Side-chain changes in a minibinder against an oxidoreductase

The target was an NAD(P)-dependent oxidoreductase from Pseudomonadota.

Target sequence: MTLVPGGPPEALRRLQPIFDVLGKRTFITGDEPQTSTAVKIANNFVLGSVIEIIGESMSLVRKFGVEPALFQQVMTEGLFGAPAFHVYGQIIVEEAYDKVGASVHIGLKDANLALAAGEAVDVPLPSANVWRDRLLSAKAHGGADLDWAVMAREQARASGIE

Starting binder sequence: GRDRWRKYFDSDEEFERFLKRIEKAIDETLKSFEEWVRESEDGEAIGVTVQIFVYDEDGDFQDSVILDDNLEEQLEEFTDRVLKLQYLARLRRR

Modelled complex:
Amino acid sequence: MTLVPGGPPEALRRLQPIFDVLGKRTFITGDEPQTSTAVKIANNFVLGSVIEIIGESMSLVRKFGVEPALFQQVMTEGLFGAPAFHVYGQIIVEEAYDKVGASVHIGLKDANLALAAGEAVDVPLPSANVWRDRLLSAKAHGGADLDWAVMAREQARASGIE
Amino acid sequence: GRDRWRKYFDSDEEFERFLKRIEKAIDETLKSFEEWVRESEDGEAIGVTVQIFVYDEDGDFQDSVILDDNLEEQLEEFTDRVLKLQYLARLRRR
């Protein structure tokens, strides 16, 4: 198995003993200087935006009578085979929002950090506002402790899907 | 506990060798994180998240695991998931 860990360089270095036992290969993506605060904020902004786009795409294909699981297979076997599409697309297909990797609380923090960073340097981030509002809707419905992929359920509700 | 991992190995000898290696690695990692938290003056060790993507030998995605606040439990679960994937890959041998 090949392990591709991401995170703060100090954390990844301290995990190396685990990677040496479990991994055949390890490719560290978080040991570069650009794991600075700005890079971390931008990366989390991309991830939240990917989840929103998957949710929108799932709702679109469902309204045309396509099964979400079929679309998930087409998307990830095609142009979008990256880990984020596999993991979050599958969560959305299964509606497995109670298996929490990152909560709605964490997602709201990430959206607000992205918007604040953008405002500081006059970079508008309209995508962050979209899924920030999804997460606020999830929180208002009592889902604050669910996985932040639950923004896709809020998107489905906005599309008239139950 | 970790006796549940025995099923992923062909022999007791292989399992015991692995068990010694992984227990040492977990102990070293937990101690290293505890020291980092204690010694961190700017709070950089607090609220840390690590995400690990797992691929097979063909480059196909298999799993994603998050380590954040229950590190010992999460390392044990991560170990179990990787061992299971390695075992299944050996059974499917190409």
């Amino acid at each position: 198995m090949t392990l591709v860990p991401g995170g703060p360089p100090e954390a990844l270095r301290r995990l190396q003993p685990i990677f040496d036992v479990l991994g055949k290969r390890t490719f560290i993506t978080g040991d570069e200087p650009q794991t600075s605060t700005a890079v971390k904020i931008a990366n989390n902004f991309v991830l939240g935006s990917v989840i929103e786009i998957i949710g929108e795409s799932m709702s679109l294909v469902r309204k045309f009578g396509v099964e979400p699981a079929l679309f998930q297979q087409v998307m990830t076997e095609g142009l979008f085979g990256a880990p984020a599409f596999h993991v979050y697309g599958q969560i959305i297909v299964e509606e497995a929002y109670d298996k929490v990797g990152a909560s709605v609380h964490i997602g709201l923090k990430d959206a607000n950090l992205a918007l604040a960073a953008g405002e500081a340097v006059d970079v508008p981030l309209p995508s962050a506002n979209v899924w920030r509002d999804r997460l606020l809707s999830a929180k208002a419905h009592g889902g604050a402790d669910l996985d932040w992929a639950v923004m896709a359920r809020e998107q489905a509700r906005a599309s008239g899907i139950e | 506990g970790r006796d549940r991992w025995r099923k992923y190995f062909d022999s007791d000898e292989e399992f015991e060798r692995f068990l010694k290696r992984i227990e040492k690695a977990i102990d070293e990692t937990l101690k290293s994180f505890e020291e980092w938290v204690r010694e961190s003056e700017d709070g950089e060790a607090i609220g840390v998240t690590v995400q690990i993507f797992v691929y097979d030998e063909d480059g196909d995605f298999q799993d994603s695991v998050i380590l954040d606040d229950n590190l010992e439990e999460q390392l044990e679960e991560f170990t179990d998931r990787v061992l299971k994937l390695q075992y299944l890959a050996r059974l499917r041998r190409r």

Every structure and binding outcome here was predicted by computation, and nothing was measured.

The first mutant changed I to V at position 52, in the binder's first strand, where isoleucine lay against the target's L3, P5 and F19. The change was predicted to be neutral for affinity and was not kept. Valine reached the same residues, and the binder's F78 gained contact with F19. A slightly smaller branched hydrophobic side chain apparently served this nonpolar patch equally well.

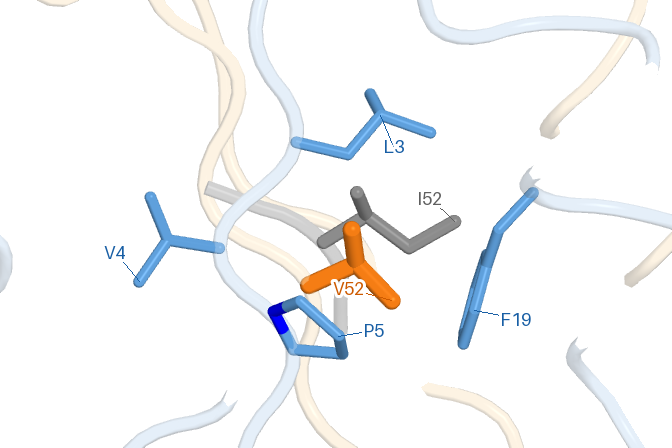
I to V at position 52 near target L3, V4, P5 and F19, with the old side chain gray, the new one orange and target residues blue. Here and below, any dashes link polar atoms that lie close in one sampled model; the description keeps to bonds found in a majority of the models.

The second mutant changed Y to K at position 55, in the same strand. Tyrosine touched the target's V4, and its backbone was hydrogen-bonded to that of T2. This variant was predicted to bind far more avidly than the starting design and became the best design so far. Lysine itself made no lasting contact, but the binder shifted. Its T49 now paired with the backbone of target G6, and its V48 left P8 to take over L12 and L15 from V50. The gain may have come from this repositioning of the strand, since no lysine contact explained it.

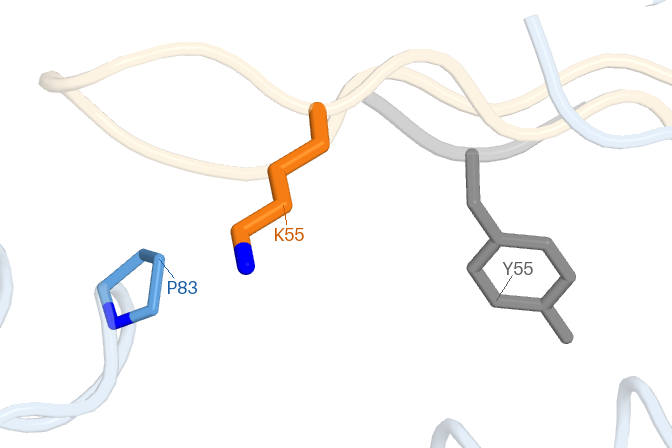
Y to K at position 55 near target P83, with the old binder laid onto the new pose.

The third mutant changed Q to E at position 62, in the second strand, where glutamine formed a hydrogen bond with the target's N44. Predicted binding held steady, and the change was set aside. Glutamate preserved the bond. Both side chains can accept a hydrogen bond from asparagine, which probably made them interchangeable here.

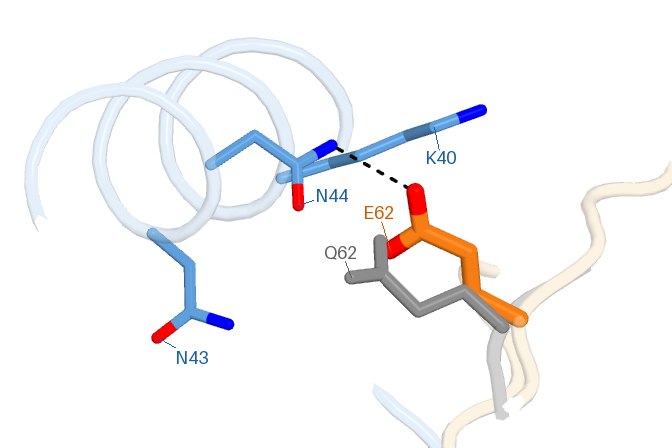
Q to E at position 62 near target K40, N43 and N44.

The fourth mutant changed V to A at position 82, in the third helix, where valine touched the target's M1 and L22. With this change, the best design so far was expected to be matched as a binder, and valine stayed. Alanine still reached both residues, suggesting that valine's extra bulk added little.

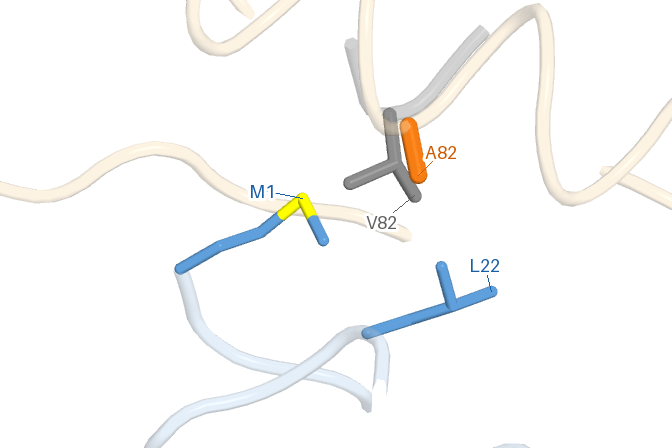
V to A at position 82 near target M1 and L22.

The fifth mutant changed S to E at position 64, in the second strand, where serine only grazed the target's K40. The change was classed as neutral for predicted affinity and was not kept. Glutamate made just marginal contact with T37 and K40. An acid near a lysine can form a salt bridge, but proximity alone seemed insufficient here.

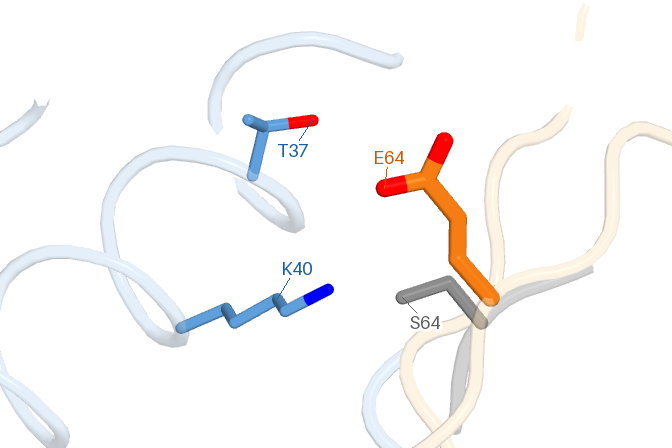
S to E at position 64 near target T37 and K40.

The sixth mutant changed T to F at position 49, in the first strand. Threonine touched the target's P33 and S36, and its backbone formed hydrogen bonds with G6 and S36. The variant was predicted to bind less avidly than the best design so far and was dropped. Phenylalanine retained these interactions and added T37, but the binder's Q51 lost a backbone hydrogen bond to S36. The large ring may have disturbed the strand's fit despite reaching more of the target.

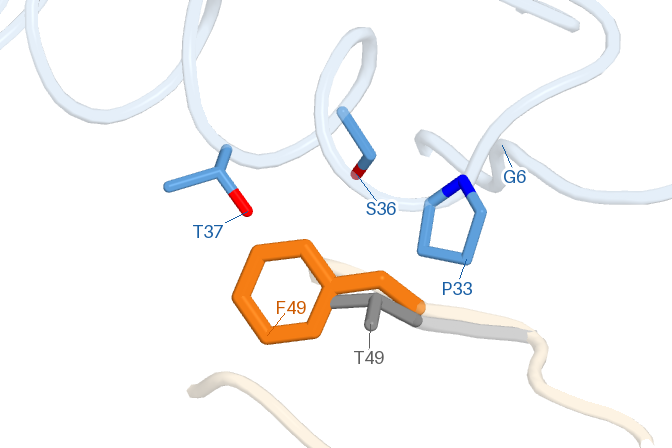
T to F at position 49 near target G6, P33, S36 and T37.

The seventh mutant changed W to F at position 36, in the second helix, and L to F at position 75, in the third. Tryptophan lay against the target's E10, A11 and R14, and leucine against I18. For this pair, predicted binding was far lower, and neither change was kept. F36 no longer reached A11, while F75 touched L15 instead of I18. The smaller ring may have covered the target helix less well, or the larger residue may have crowded it, but the two effects could not be separated.

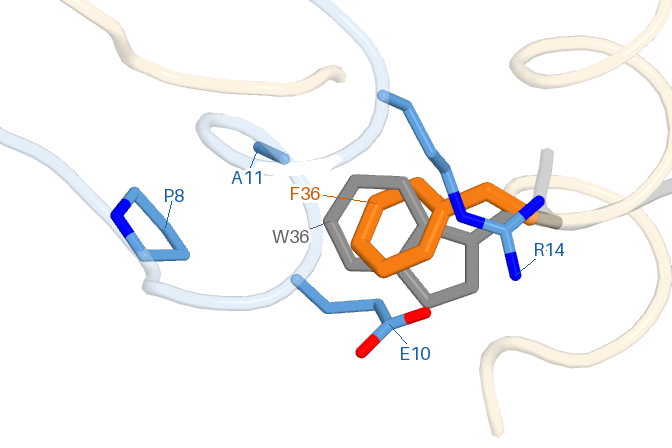
W to F at position 36 near target P8, E10, A11 and R14.

The eighth mutant changed R to W at position 21, in the second helix, and F to Q at position 78, in the third. Arginine touched the target's V21, and phenylalanine sat among L3, I18, F19 and L22. With these changes, the best design so far was expected to remain much the better binder, so both were discarded. The mutant could not be placed reliably on the target. Burying a polar amide in that hydrophobic cluster was a plausible cause, although the tryptophan could also have contributed.

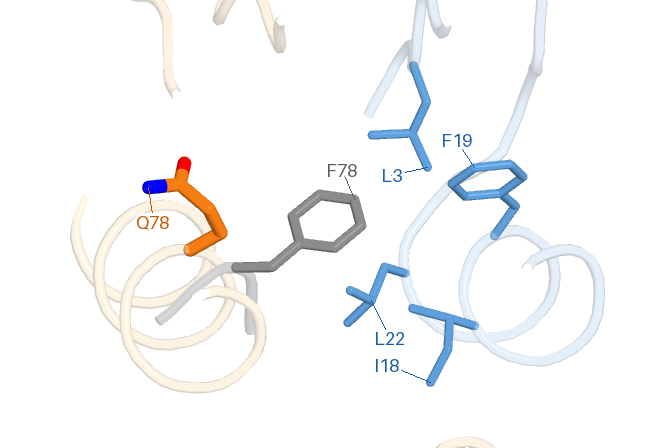
F to Q at position 78 near target L3, I18, F19 and L22, with the mutant laid onto the earlier design's pose.

The ninth mutant changed V to Y at position 48 and I to D at position 52, both in the first strand. Valine touched the target's L12 and L15, and isoleucine now lay against M1 and L3. The pair was predicted to reduce affinity sharply and was dropped. No dependable binding arrangement emerged. Tyrosine may have been too large, and aspartate brought a charge to a nonpolar surface, but neither could be blamed alone.

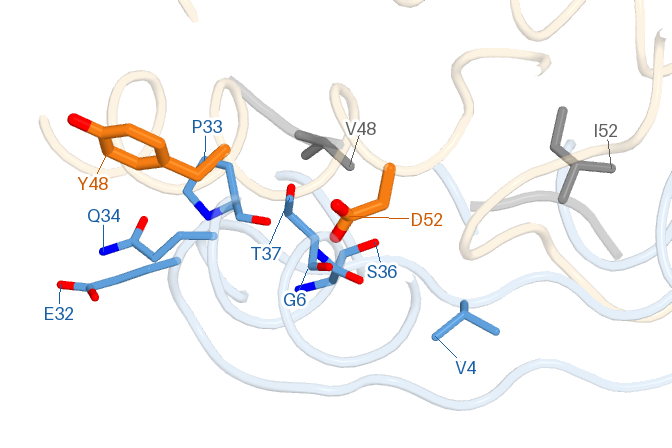
V to Y at position 48 and I to D at position 52, with target V4, G6, E32, P33, Q34, S36 and T37 drawn and the mutant laid onto the earlier design's pose.

The tenth mutant changed I to P at position 46, in a loop, and F to Y at position 78. Isoleucine brushed the target's P8 and A11, while phenylalanine contacted L3, I18, F19 and L22. This variant was predicted to bind less avidly than the best design so far and was not kept. Proline brushed only A11, and tyrosine lost L3 and F19. The binder gained contacts through F53 and Q86, but its T49 let go of target S36 and its V50 of L3. The added hydroxyl may have suited the hydrophobic cluster poorly, though proline's restriction of the loop could also have mattered.

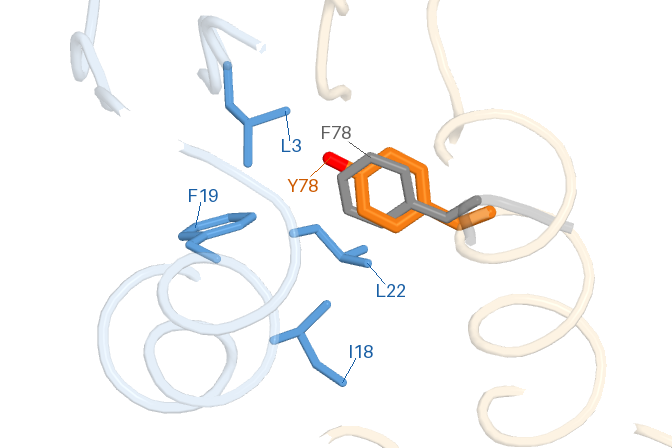
F to Y at position 78 near target L3, I18, F19 and L22.

The eleventh mutant changed I to E at position 52, where isoleucine touched the target's M1 and L3. Predicted binding was far lower, and isoleucine stayed. The mutant's position on the target was left uncertain. This time the acid was introduced alone, supporting the inference that this site needed a hydrophobic residue. A carboxylate gives up favorable contact with water when buried, and these nonpolar side chains offered nothing in return.

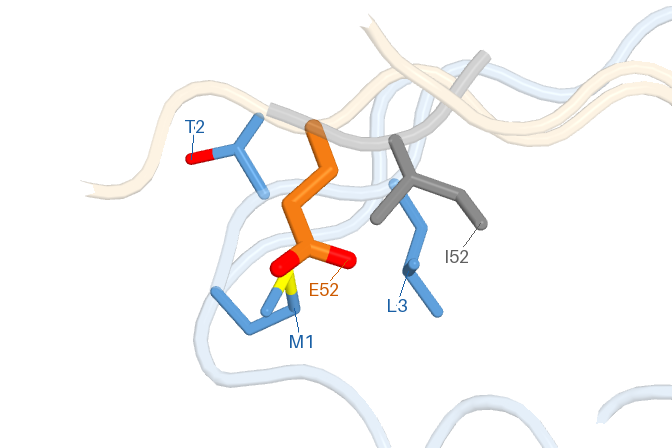
I to E at position 52 near target M1, T2 and L3, with the mutant laid onto the earlier design's pose.

The twelfth mutant changed T to P at position 49, where threonine touched the target's P33 and S36 and made backbone hydrogen bonds to G6 and S36. With this change, the best design so far was expected to be outperformed, and the mutant took its place. Proline touched only P33. The binder's V48 returned to target P8 and its V50 to L12 and L15, as in the starting design. Proline has no backbone amide hydrogen to donate, so it may have discouraged the pairing of position 49 with G6 and settled the strand in a better alignment.

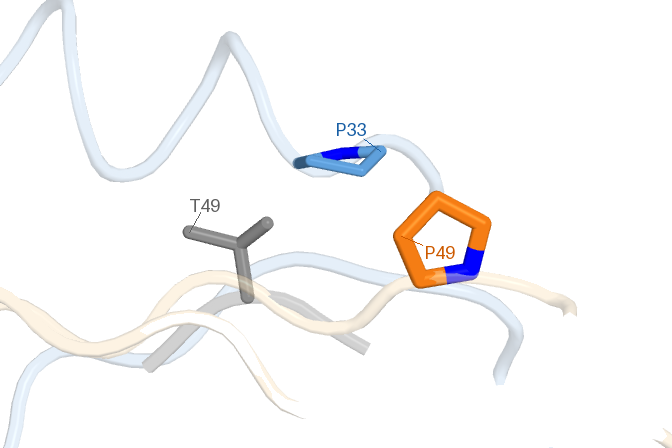
T to P at position 49 near target P33, with the old binder laid onto the new pose.

The thirteenth mutant changed F to W at position 53, in the first strand, and Q to E at position 86, in the third helix. Phenylalanine touched the target's V4, V39, K40 and N43, with backbone hydrogen bonds to V4 and S36, while glutamine touched M1. The pair was predicted to enhance affinity, and both changes entered the best design so far. Each new residue kept its predecessor's partners. The binder's Q62, V65 and L67 gained contact with target K40, L15 and A11, respectively, while its I26 and T29 lost hydrophobic contacts. Tryptophan may have filled its site more fully, but neither change was tested alone.

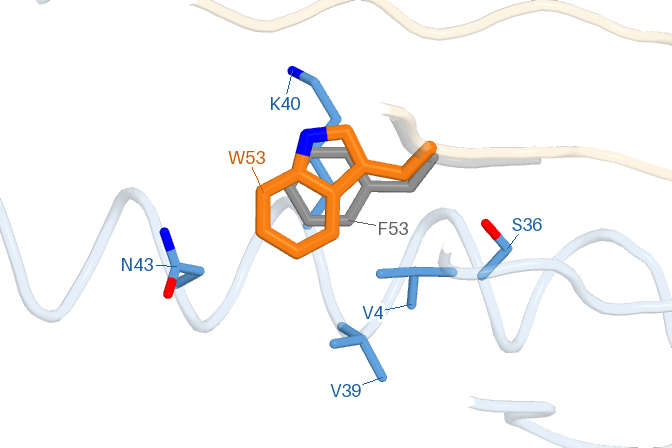
F to W at position 53 near target V4, S36, V39, K40 and N43.

The fourteenth mutant changed I to L at position 52, where isoleucine now touched the target's P5 and F19. The variant was predicted to bind less avidly than the best design so far and was dropped. Leucine touched the same residues, so the contacts did not explain the loss. Isoleucine and valine both branch at the beta carbon and favor strand conformations, which may be why valine had been tolerated earlier and leucine was not.

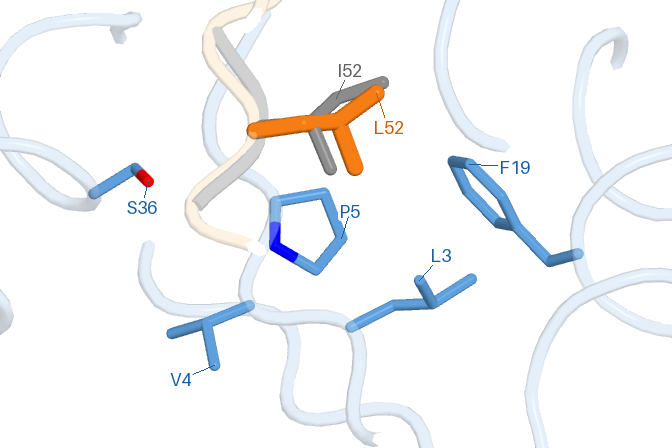
I to L at position 52 near target L3, V4, P5, F19 and S36.

The fifteenth mutant changed P to L at position 49, where proline rested against the target's P33. Predicted binding was far lower, and proline stayed. Leucine kept P33 and restored backbone hydrogen bonds to G6 and S36, and the binder shifted. Despite new helix contacts with target A11 and I18, binder T29 lost its hydrogen bond to R14, E28 lost P17, and V48 lost P8. This supported the idea that proline helped by preventing a less favorable strand pairing.

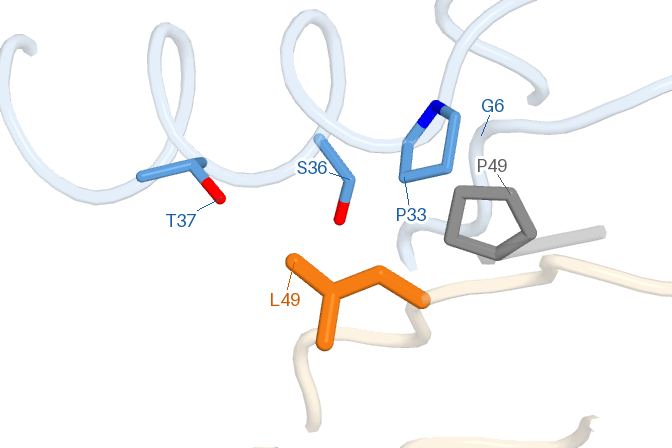
P to L at position 49 near target G6, P33, S36 and T37, with the old binder laid onto the new pose.

The best design overall was the thirteenth mutant, carrying T to P at position 49, F to W at position 53, Y to K at position 55 and Q to E at position 86. It was predicted to bind far better than the starting design, with a confidently modelled interface.

Final binder sequence: GRDRWRKYFDSDEEFERFLKRIEKAIDETLKSFEEWVRESEDGEAIGVPVQIWVKDEDGDFQDSVILDDNLEEQLEEFTDRVLKLEYLARLRRR

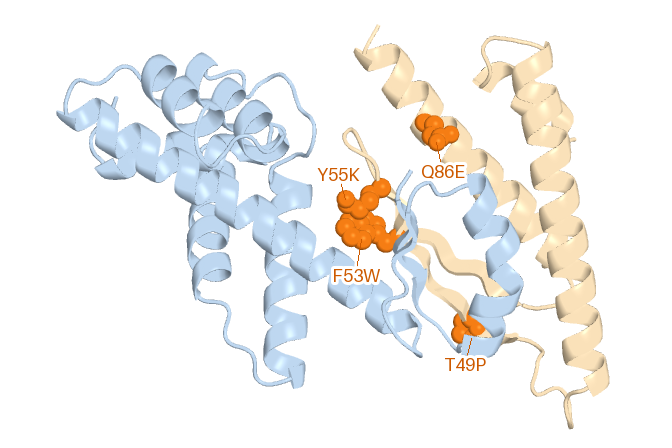
The final complex, with the target pale blue, the binder pale orange and side chains that differ from the start as orange spheres.

Overall, the predictions favored a binder strand whose positions 51, 53 and 55 paired with the backbone of target G6, V4 and T2. They favored proline at 49, a beta-branched hydrophobic residue at 52 and a large aromatic at 53, with tryptophan supported only alongside E86. Lysine was preferred to tyrosine at 55, although that gain first appeared without a direct contact.

Around the strand, the favored design covered target L12 and L15 with V50, laid W36 against E10, A11 and R14, and met I18 and L22 with nonpolar residues including L75 and F78. Support for keeping W36, L75 and F78 came only from paired changes. Positions 62, 64 and 82 tolerated the replacements tried. The predictions argued against acids or leucine at 52, phenylalanine or leucine at 49 and, less certainly, polar groups at 78.